# Nanobody replacements around a glutamate on a STAS/SEC14 domain

A glutamate on a loop, followed by a leucine and a histidine, marks this site on a STAS/SEC14 domain-containing protein from Anaerolineae. Structures and outcomes here are all computed, and none has been measured.

Target sequence: MSHTVIYNSELHIVESKLQGDMTLGEVEEIITKIAEIAKEKDCRFIFTDFRKVSRKLSVLQIYELPDRIKNIFTSFGLTVWFYKRANVAAKDFDDYVFHENVMVNRGHNEKVFTNIDQAVKWLIGK

Starting nanobody: QVQLVESGGGSVQPGESLRLSCQASGRNFYLSVMAWYRQAPGKQRELVARITGAGYTVYGDSAWGRFTISRDNTRNTVYLQMTSLNVEDTAVYYCNGIKARLLGEEPRKDYWGRGTQVTVSS

Structure prediction before any mutation:
Amino acid sequence: MSHTVIYNSELHIVESKLQGDMTLGEVEEIITKIAEIAKEKDCRFIFTDFRKVSRKLSVLQIYELPDRIKNIFTSFGLTVWFYKRANVAAKDFDDYVFHENVMVNRGHNEKVFTNIDQAVKWLIGK
Amino acid sequence: QVQLVESGGGSVQPGESLRLSCQASGRNFYLSVMAWYRQAPGKQRELVARITGAGYTVYGDSAWGRFTISRDNTRNTVYLQMTSLNVEDTAVYYCNGIKARLLGEEPRKDYWGRGTQVTVSS
């Protein structure tokens, strides 16, 4: 599993890209880097590209994510639902609607897309 | 392809204000980082102000405290509100834009307007 997390100054977003098998520990590491940069740059827009992720989290792990992500943001003094998160998945990535529903039902401002342009438009377009 | 058309230039006296507008054509204006540059006679072109699609701004030294950049993504327009103008602000003002890049995307060519003249004289 590899990942990159940066501040994209051209868009004013925190941008990350993930590849390989998704694990809960690595997801938490990535969210921690995202929260740190979001705080440092005062940036409320978060974009993640996980189209090259080959193994997904279990259903149990997915149900745990909303609280884990919230707790990480809280540890940086941030309120997670003030942050808008666009995620891009491969078209054949099963259960991306389920991922979105779990997050939204727990108050997260998150949406999953299969098209990058639509994701960026939703994230920063008006 | 994006085309940029500036307007709102003209002649004013020191201390007065002007508002410049730049109308962008083309798709996905919200993806573009927009900027105003200026070039006075005999000087190099310099950044006045820059604004991202999400509204994050950066100002050049000459503009700090006097000029405000803003954008309306629904009208594909970027503005430069200039106040407390002085004779050193006399220049051609250019609108500039570049479509922002995500990780792994190729570099992009920026776009320039033809410019609008601002003249400050007593």
């Amino acid at each position: 599993m590899s990942h990159t997390v940066i501040y994209n100054s051209e868009l004013h977003i925190v941008e990350s890209k993930l590849q390989g098998d998704m694990t809960l520990g690595e997801v938490e590491e990535i969210i921690t880097k995202i929260a740190e940069i979001a705080k440092e740059k005062d940036c409320r827009f978060i974009f993640t590209d996980f189209r090259k992720v080959s193994r997904k989290l279990s259903v149990l792990q997915i149900y745990e994510l909303p609280d884990r992500i919230k707790n990480i943001f809280t540890s940086f003094g941030l309120t997670v639902w003030f942050y808008k998160r666009a995620n891009v998945a491969a078209k054949d990535f099963d259960d991306y609607v389920f991922h979105e529903n779990v997050m939204v039902n727990r108050g997260h401002n998150e949406k999953v897309f299969t098209n990058i342009d639509q994701a960026v438009k939703w994230l920063i377009g008006k | 392809q994006v085309q940029l058309v500036e307007s709102g230039g003209g002649s004013v006296q020191p201390g007065e204000s002007l508002r410049l507008s730049c109308q962008a054509s083309g798709r996905n204006f919200y993806l573009s980082v927009m900027a105003w540059y200026r070039q006075a006679p005999g000087k190099q072109r310099e950044l006045v102000a820059r604004i991202t699609g999400a509204g994050y701004t950066v100002y050049g030294d000459s503009a700090w405290g006097r000029f405000t950049i803003s954008r309306d993504n629904t009208r594909n327009t970027v503005y430069l509100q200039m106040t407390s103008l002085n004779v050193e602000d006399t220049a051609v003002y250019y609108c500039n834009g570049i479509k922002a890049r995500l990780l792994g995307e190729e570099p992009r060519k920026d776009y320039w307007g033809r410019g609008t003249q601002v003249t400050v004289s007593s």

Numbering runs sequentially along each chain, without an antibody scheme. The glutamate is target E10, and all three of the nanobody's binding loops, CDR1 to CDR3, touch it. Each candidate makes replacements in the nanobody and is compared with the parent, the best design so far.

## 1. R101H

R101, in CDR3, makes backbone hydrogen bonds to target N8 and E10. Histidine brings a predicted loss. The candidate has no reliable placement, so its contacts cannot be read, but arginine's reach and positive charge may suit this acidic loop.

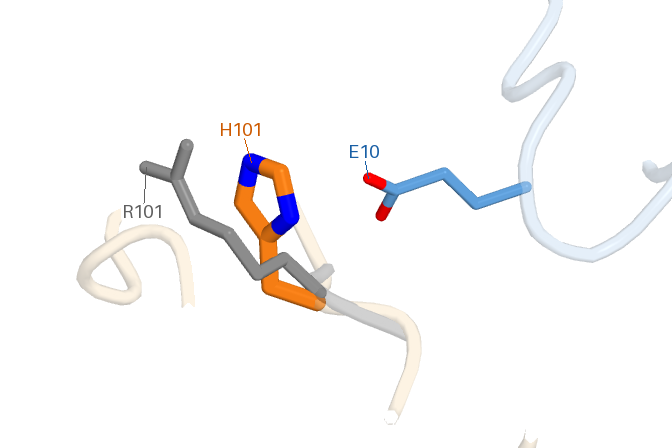
R101H near target E10, with the old side chain gray, the new one orange and target residues blue. Throughout, dashed lines are the polar contacts of just the one model drawn; a bond that most other predictions lack is treated as absent in the text.

## 2. L102E

L102, next along CDR3, rests against target L11, E15 and F47. The predicted loss with glutamate is large. No convincing complex forms, probably because a carboxylate is unwelcome among hydrophobic side chains and beside another glutamate.

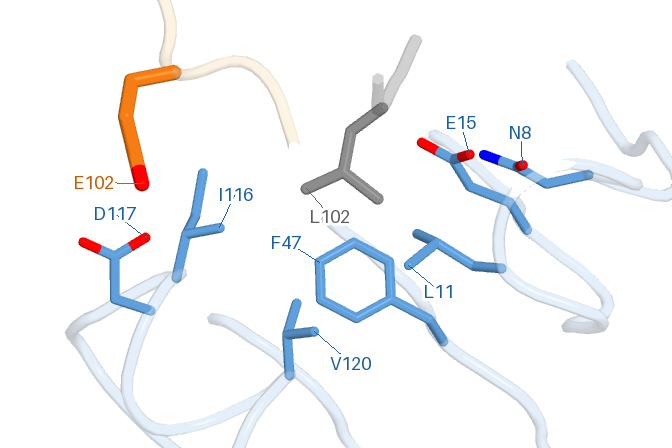
L102E laid onto the parent's pose, near target L11, E15 and F47.

## 3. V33Y

In CDR1, V33 lies against target E10. Tyrosine causes a large predicted loss. The model cannot settle on a binding mode, and the ring may simply be too big for this spot.

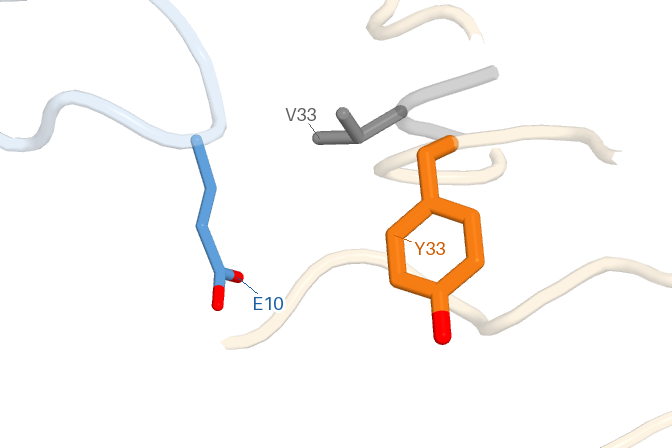
V33Y beside target E10.

## 4. G53V and I98V

G53, in CDR2, only grazes target I124, while I98, in CDR3, makes no lasting contact. Together the valines give a predicted gain and enter the parent.

V53 meets target L11, and both V53 and A54 form backbone-to-backbone hydrogen bonds with E10. Contacts from Y30, A54 and Y56 to target V120, I124 and H12, respectively, disappear. CDR2 seems to settle onto the E10 loop. V98 stays off the target, but the two effects cannot be separated.

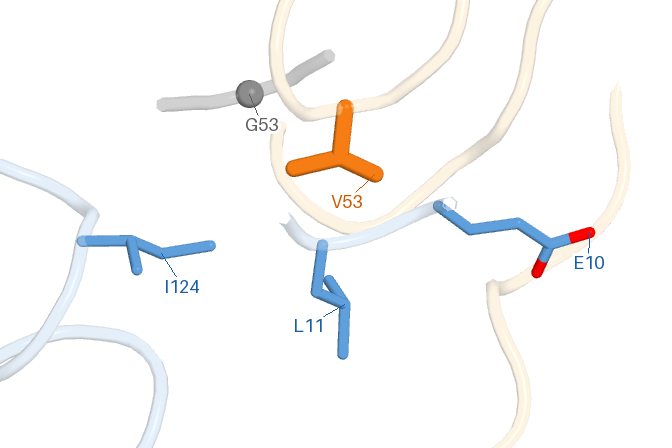
G53V with target E10, L11 and I124.

## 5. L103G

L103, in CDR3, covers target T4, I6, E15 and K17, with a backbone hydrogen bond to E15. Removing its side chain leads to a predicted loss. The bond survives but the packing goes, suggesting that the bond alone is insufficient.

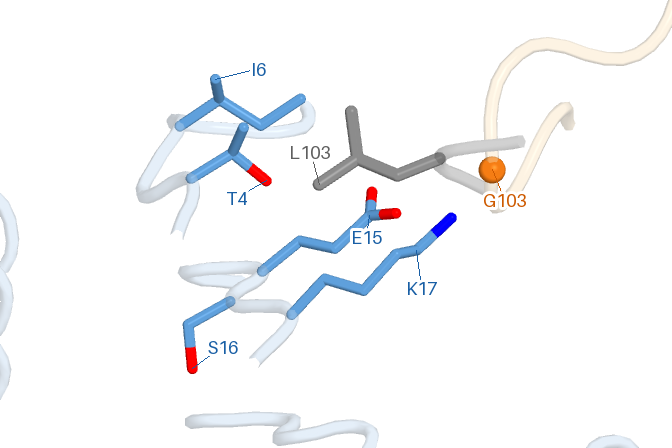
L103G with target T4, I6, E15 and K17.

## 6. T52D

T52, in CDR2, leans on target E10. With aspartate, the result is a predicted loss. D52 hydrogen-bonds to target H12, which Y56 touches again, and R101 recovers a backbone bond to E10. However, V33, V53 and A54 all let go of E10, perhaps because the two carboxylates repel.

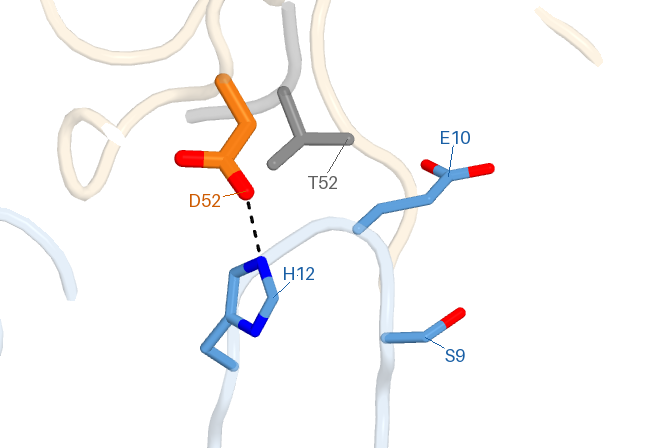
T52D near target S9, E10 and H12.

## 7. K99G

K99, in CDR3, forms a salt bridge with target D117. Glycine produces a predicted loss. The position now holds nothing on the target, so the missing charge pair is the likely cause, though a looser loop could contribute.

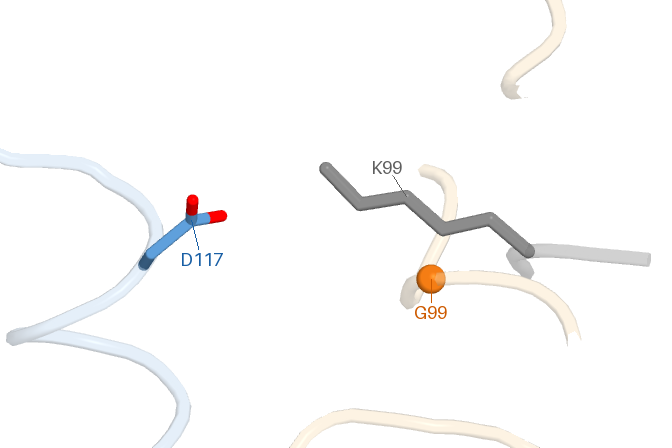
K99G opposite target D117.

## 8. L102I

In this parent, L102 touches target L11, E15, F47 and V120. Its isomer yields a predicted gain and is kept. I102 contacts L11 and I116, while L103 gives up T4 and I6 and reaches F47. A54 also meets L11, and R101 gains a backbone bond to E10. Branching nearer the backbone apparently helps the neighbors fit.

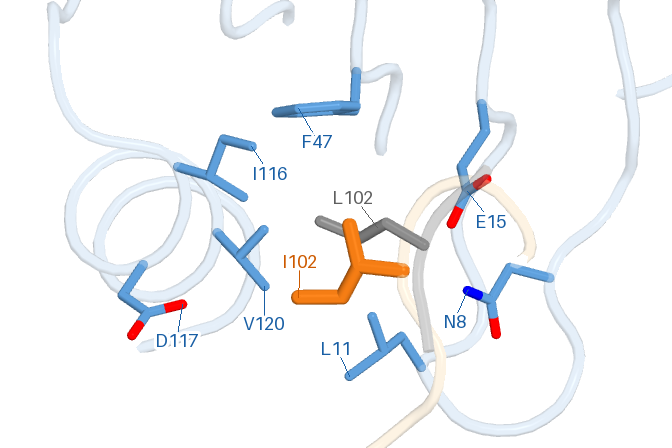
L102I among target L11, E15, F47, I116 and V120.

## 9. A54D and I102Y

A54 pairs its backbone with that of target E10 and touches L11 and H12, while I102 sits against L11 and I116. A large predicted loss follows the double replacement. The complex is too uncertain to inspect. Either an acid near E10 or a bulky ring at 102 could be responsible.

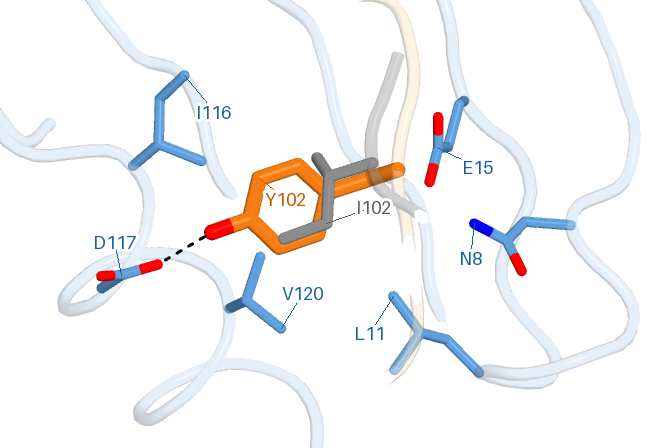
I102Y near target L11, I116 and V120.

## 10. V33H

V33 still rests on target E10. Histidine here means a predicted loss. H33 does hydrogen-bond to E10, but T52 loses its contact there, and V53 and A54 lose their backbone bonds. As with tyrosine, a ring may crowd the space.

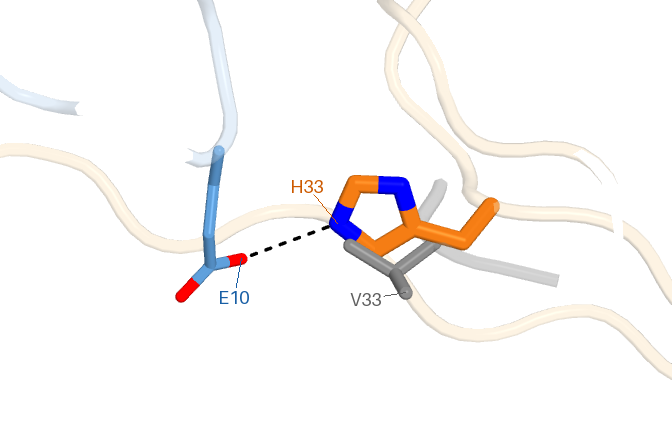
V33H beside target E10.

## 11. T52I and V98I

T52 contacts target E10, and V98, here returned to isoleucine, has no regular partner. The pair registers a predicted loss. I52 still touches E10, but the V53 and A54 backbone bonds vanish, as does A54's contact with L11. Extra bulk at 52 might displace CDR2, although I98 could act indirectly.

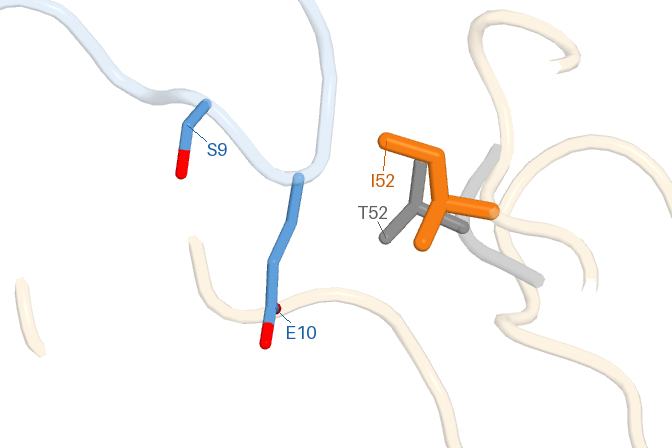
T52I near target S9 and E10.

## 12. R101Q

R101 now has a salt bridge with target E10, besides its backbone bonds to N8 and E10. Glutamine comes out as a predicted loss. The backbone bonds remain, but the bridge goes and A54 leaves L11. I102 reaches target V120, and nanobody E105 pairs with K17 while approaching the like-charged D49. Taken with histidine, this suggests that arginine's charge matters.

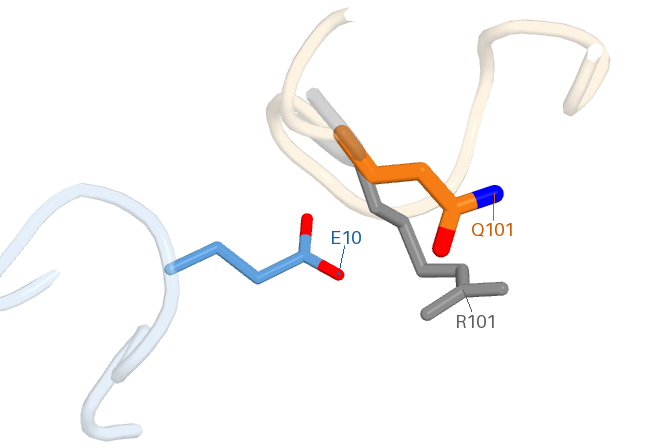
R101Q beside target E10.

## 13. Y30I

Y30, in CDR1, only brushes target K121, I124 and K126. Isoleucine delivers a predicted gain and joins the parent. I30 settles against K121, and I102 picks up V120. A compact hydrophobic group probably fits the lysine's aliphatic stem better than the ring does.

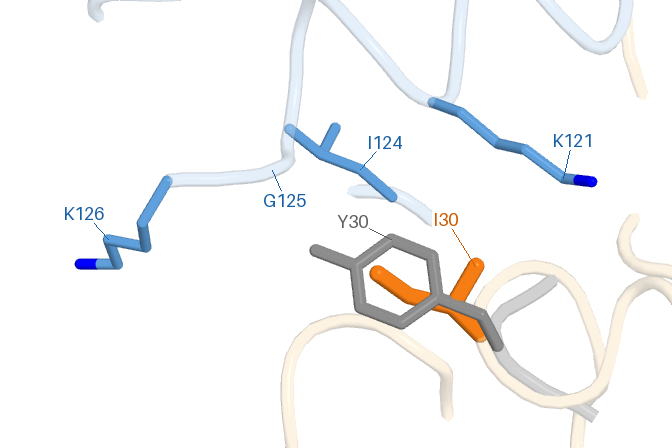
Y30I near target K121, I124, G125 and K126.

## 14. R108E

R108, late in CDR3, has no persistent contact with the target. Reversing its charge leaves the prediction essentially unchanged, and the parent keeps arginine. E108 also stays clear, which likely explains the indifference.

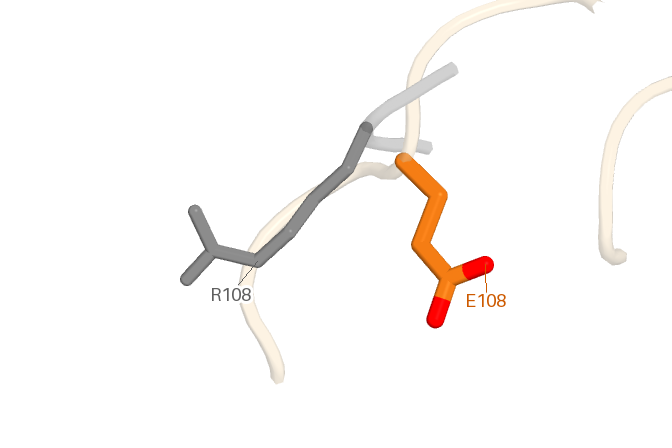
R108E, with no target residue close enough to draw.

## 15. V33N and Y56S

V33 sits against target E10, while Y56, in CDR2, skims Y7, S9 and H12. The combination earns a predicted gain and becomes the parent. N33 hydrogen-bonds to E10, and S56 has no stable contact. A small amide plausibly offers the bond without histidine's crowding, but removing the tyrosine may also help.

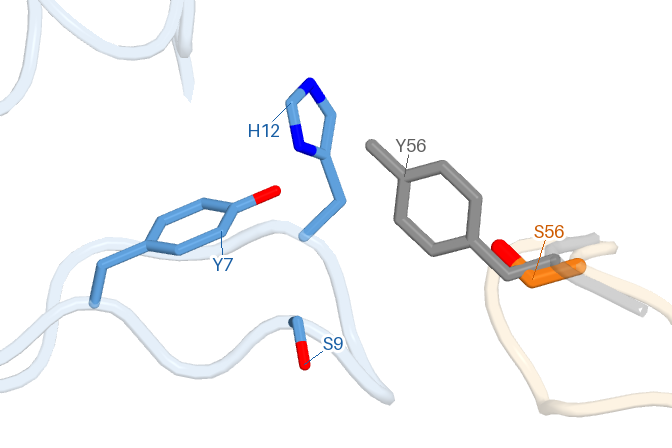
Y56S near target Y7, S9 and H12.

## 16. N33D and T52G

N33 hydrogen-bonds to target E10, and T52 rests against it. This candidate suffers a large predicted loss.

D33 puts a negative charge next to E10, and G52 makes no sustained contact. A54 and R101 lose their backbone bonds to E10, and A54 leaves L11. In CDR3, A100 meets E10 and E105 pairs with target K17, but E106 approaches the like-charged D117. Repulsion and lost packing may both contribute.

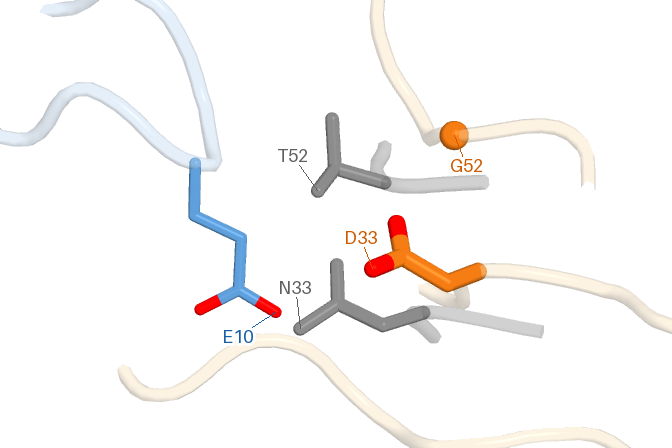
N33D and T52G around target E10.

## The best design and what the target wants

Candidate 15 is the best overall, carrying Y30I, V33N, G53V, Y56S, I98V and L102I. It shows a large predicted gain over the start and has a confidently modelled interface.

Final nanobody: QVQLVESGGGSVQPGESLRLSCQASGRNFILSNMAWYRQAPGKQRELVARITVAGSTVYGDSAWGRFTISRDNTRNTVYLQMTSLNVEDTAVYYCNGVKARILGEEPRKDYWGRGTQVTVSS

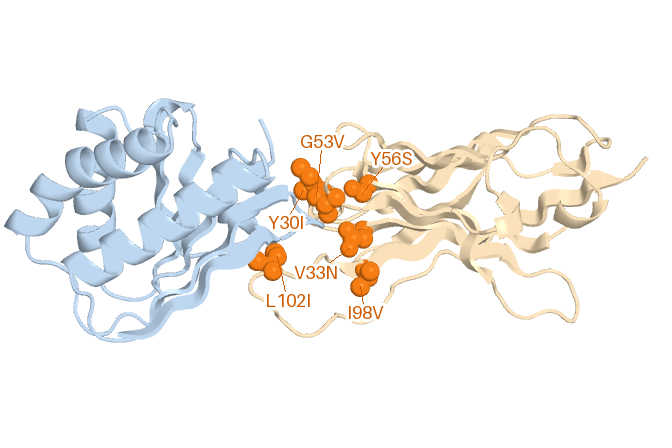
The final complex, with the target pale blue, the nanobody pale orange and side chains that differ from the start as orange spheres.

The predictions favor a close fit around target E10, with a small neutral hydrogen-bond donor at nanobody position 33, threonine at 52 and arginine at 101. The backbones of A54 and R101 both bond to E10, and V53, A54 and A100 cover neighboring L11.

Elsewhere they favor branched aliphatic side chains: I30 against target K121, I102 against I116 and V120, and L103 against E15, F47 and D49. K99 supplies the positive partner for target D117. Nanobody R27, N28 and L31 also contact K121, though none was varied.

The predictions argue against rings at 33, acids at 52 or 102, and glycine at 99 or 103. Acids at 33 and 54 and tyrosine at 102 are also suspect, but appear only in paired replacements. A new hydrogen bond is not expected to help if it costs CDR2 its backbone pairing with E10.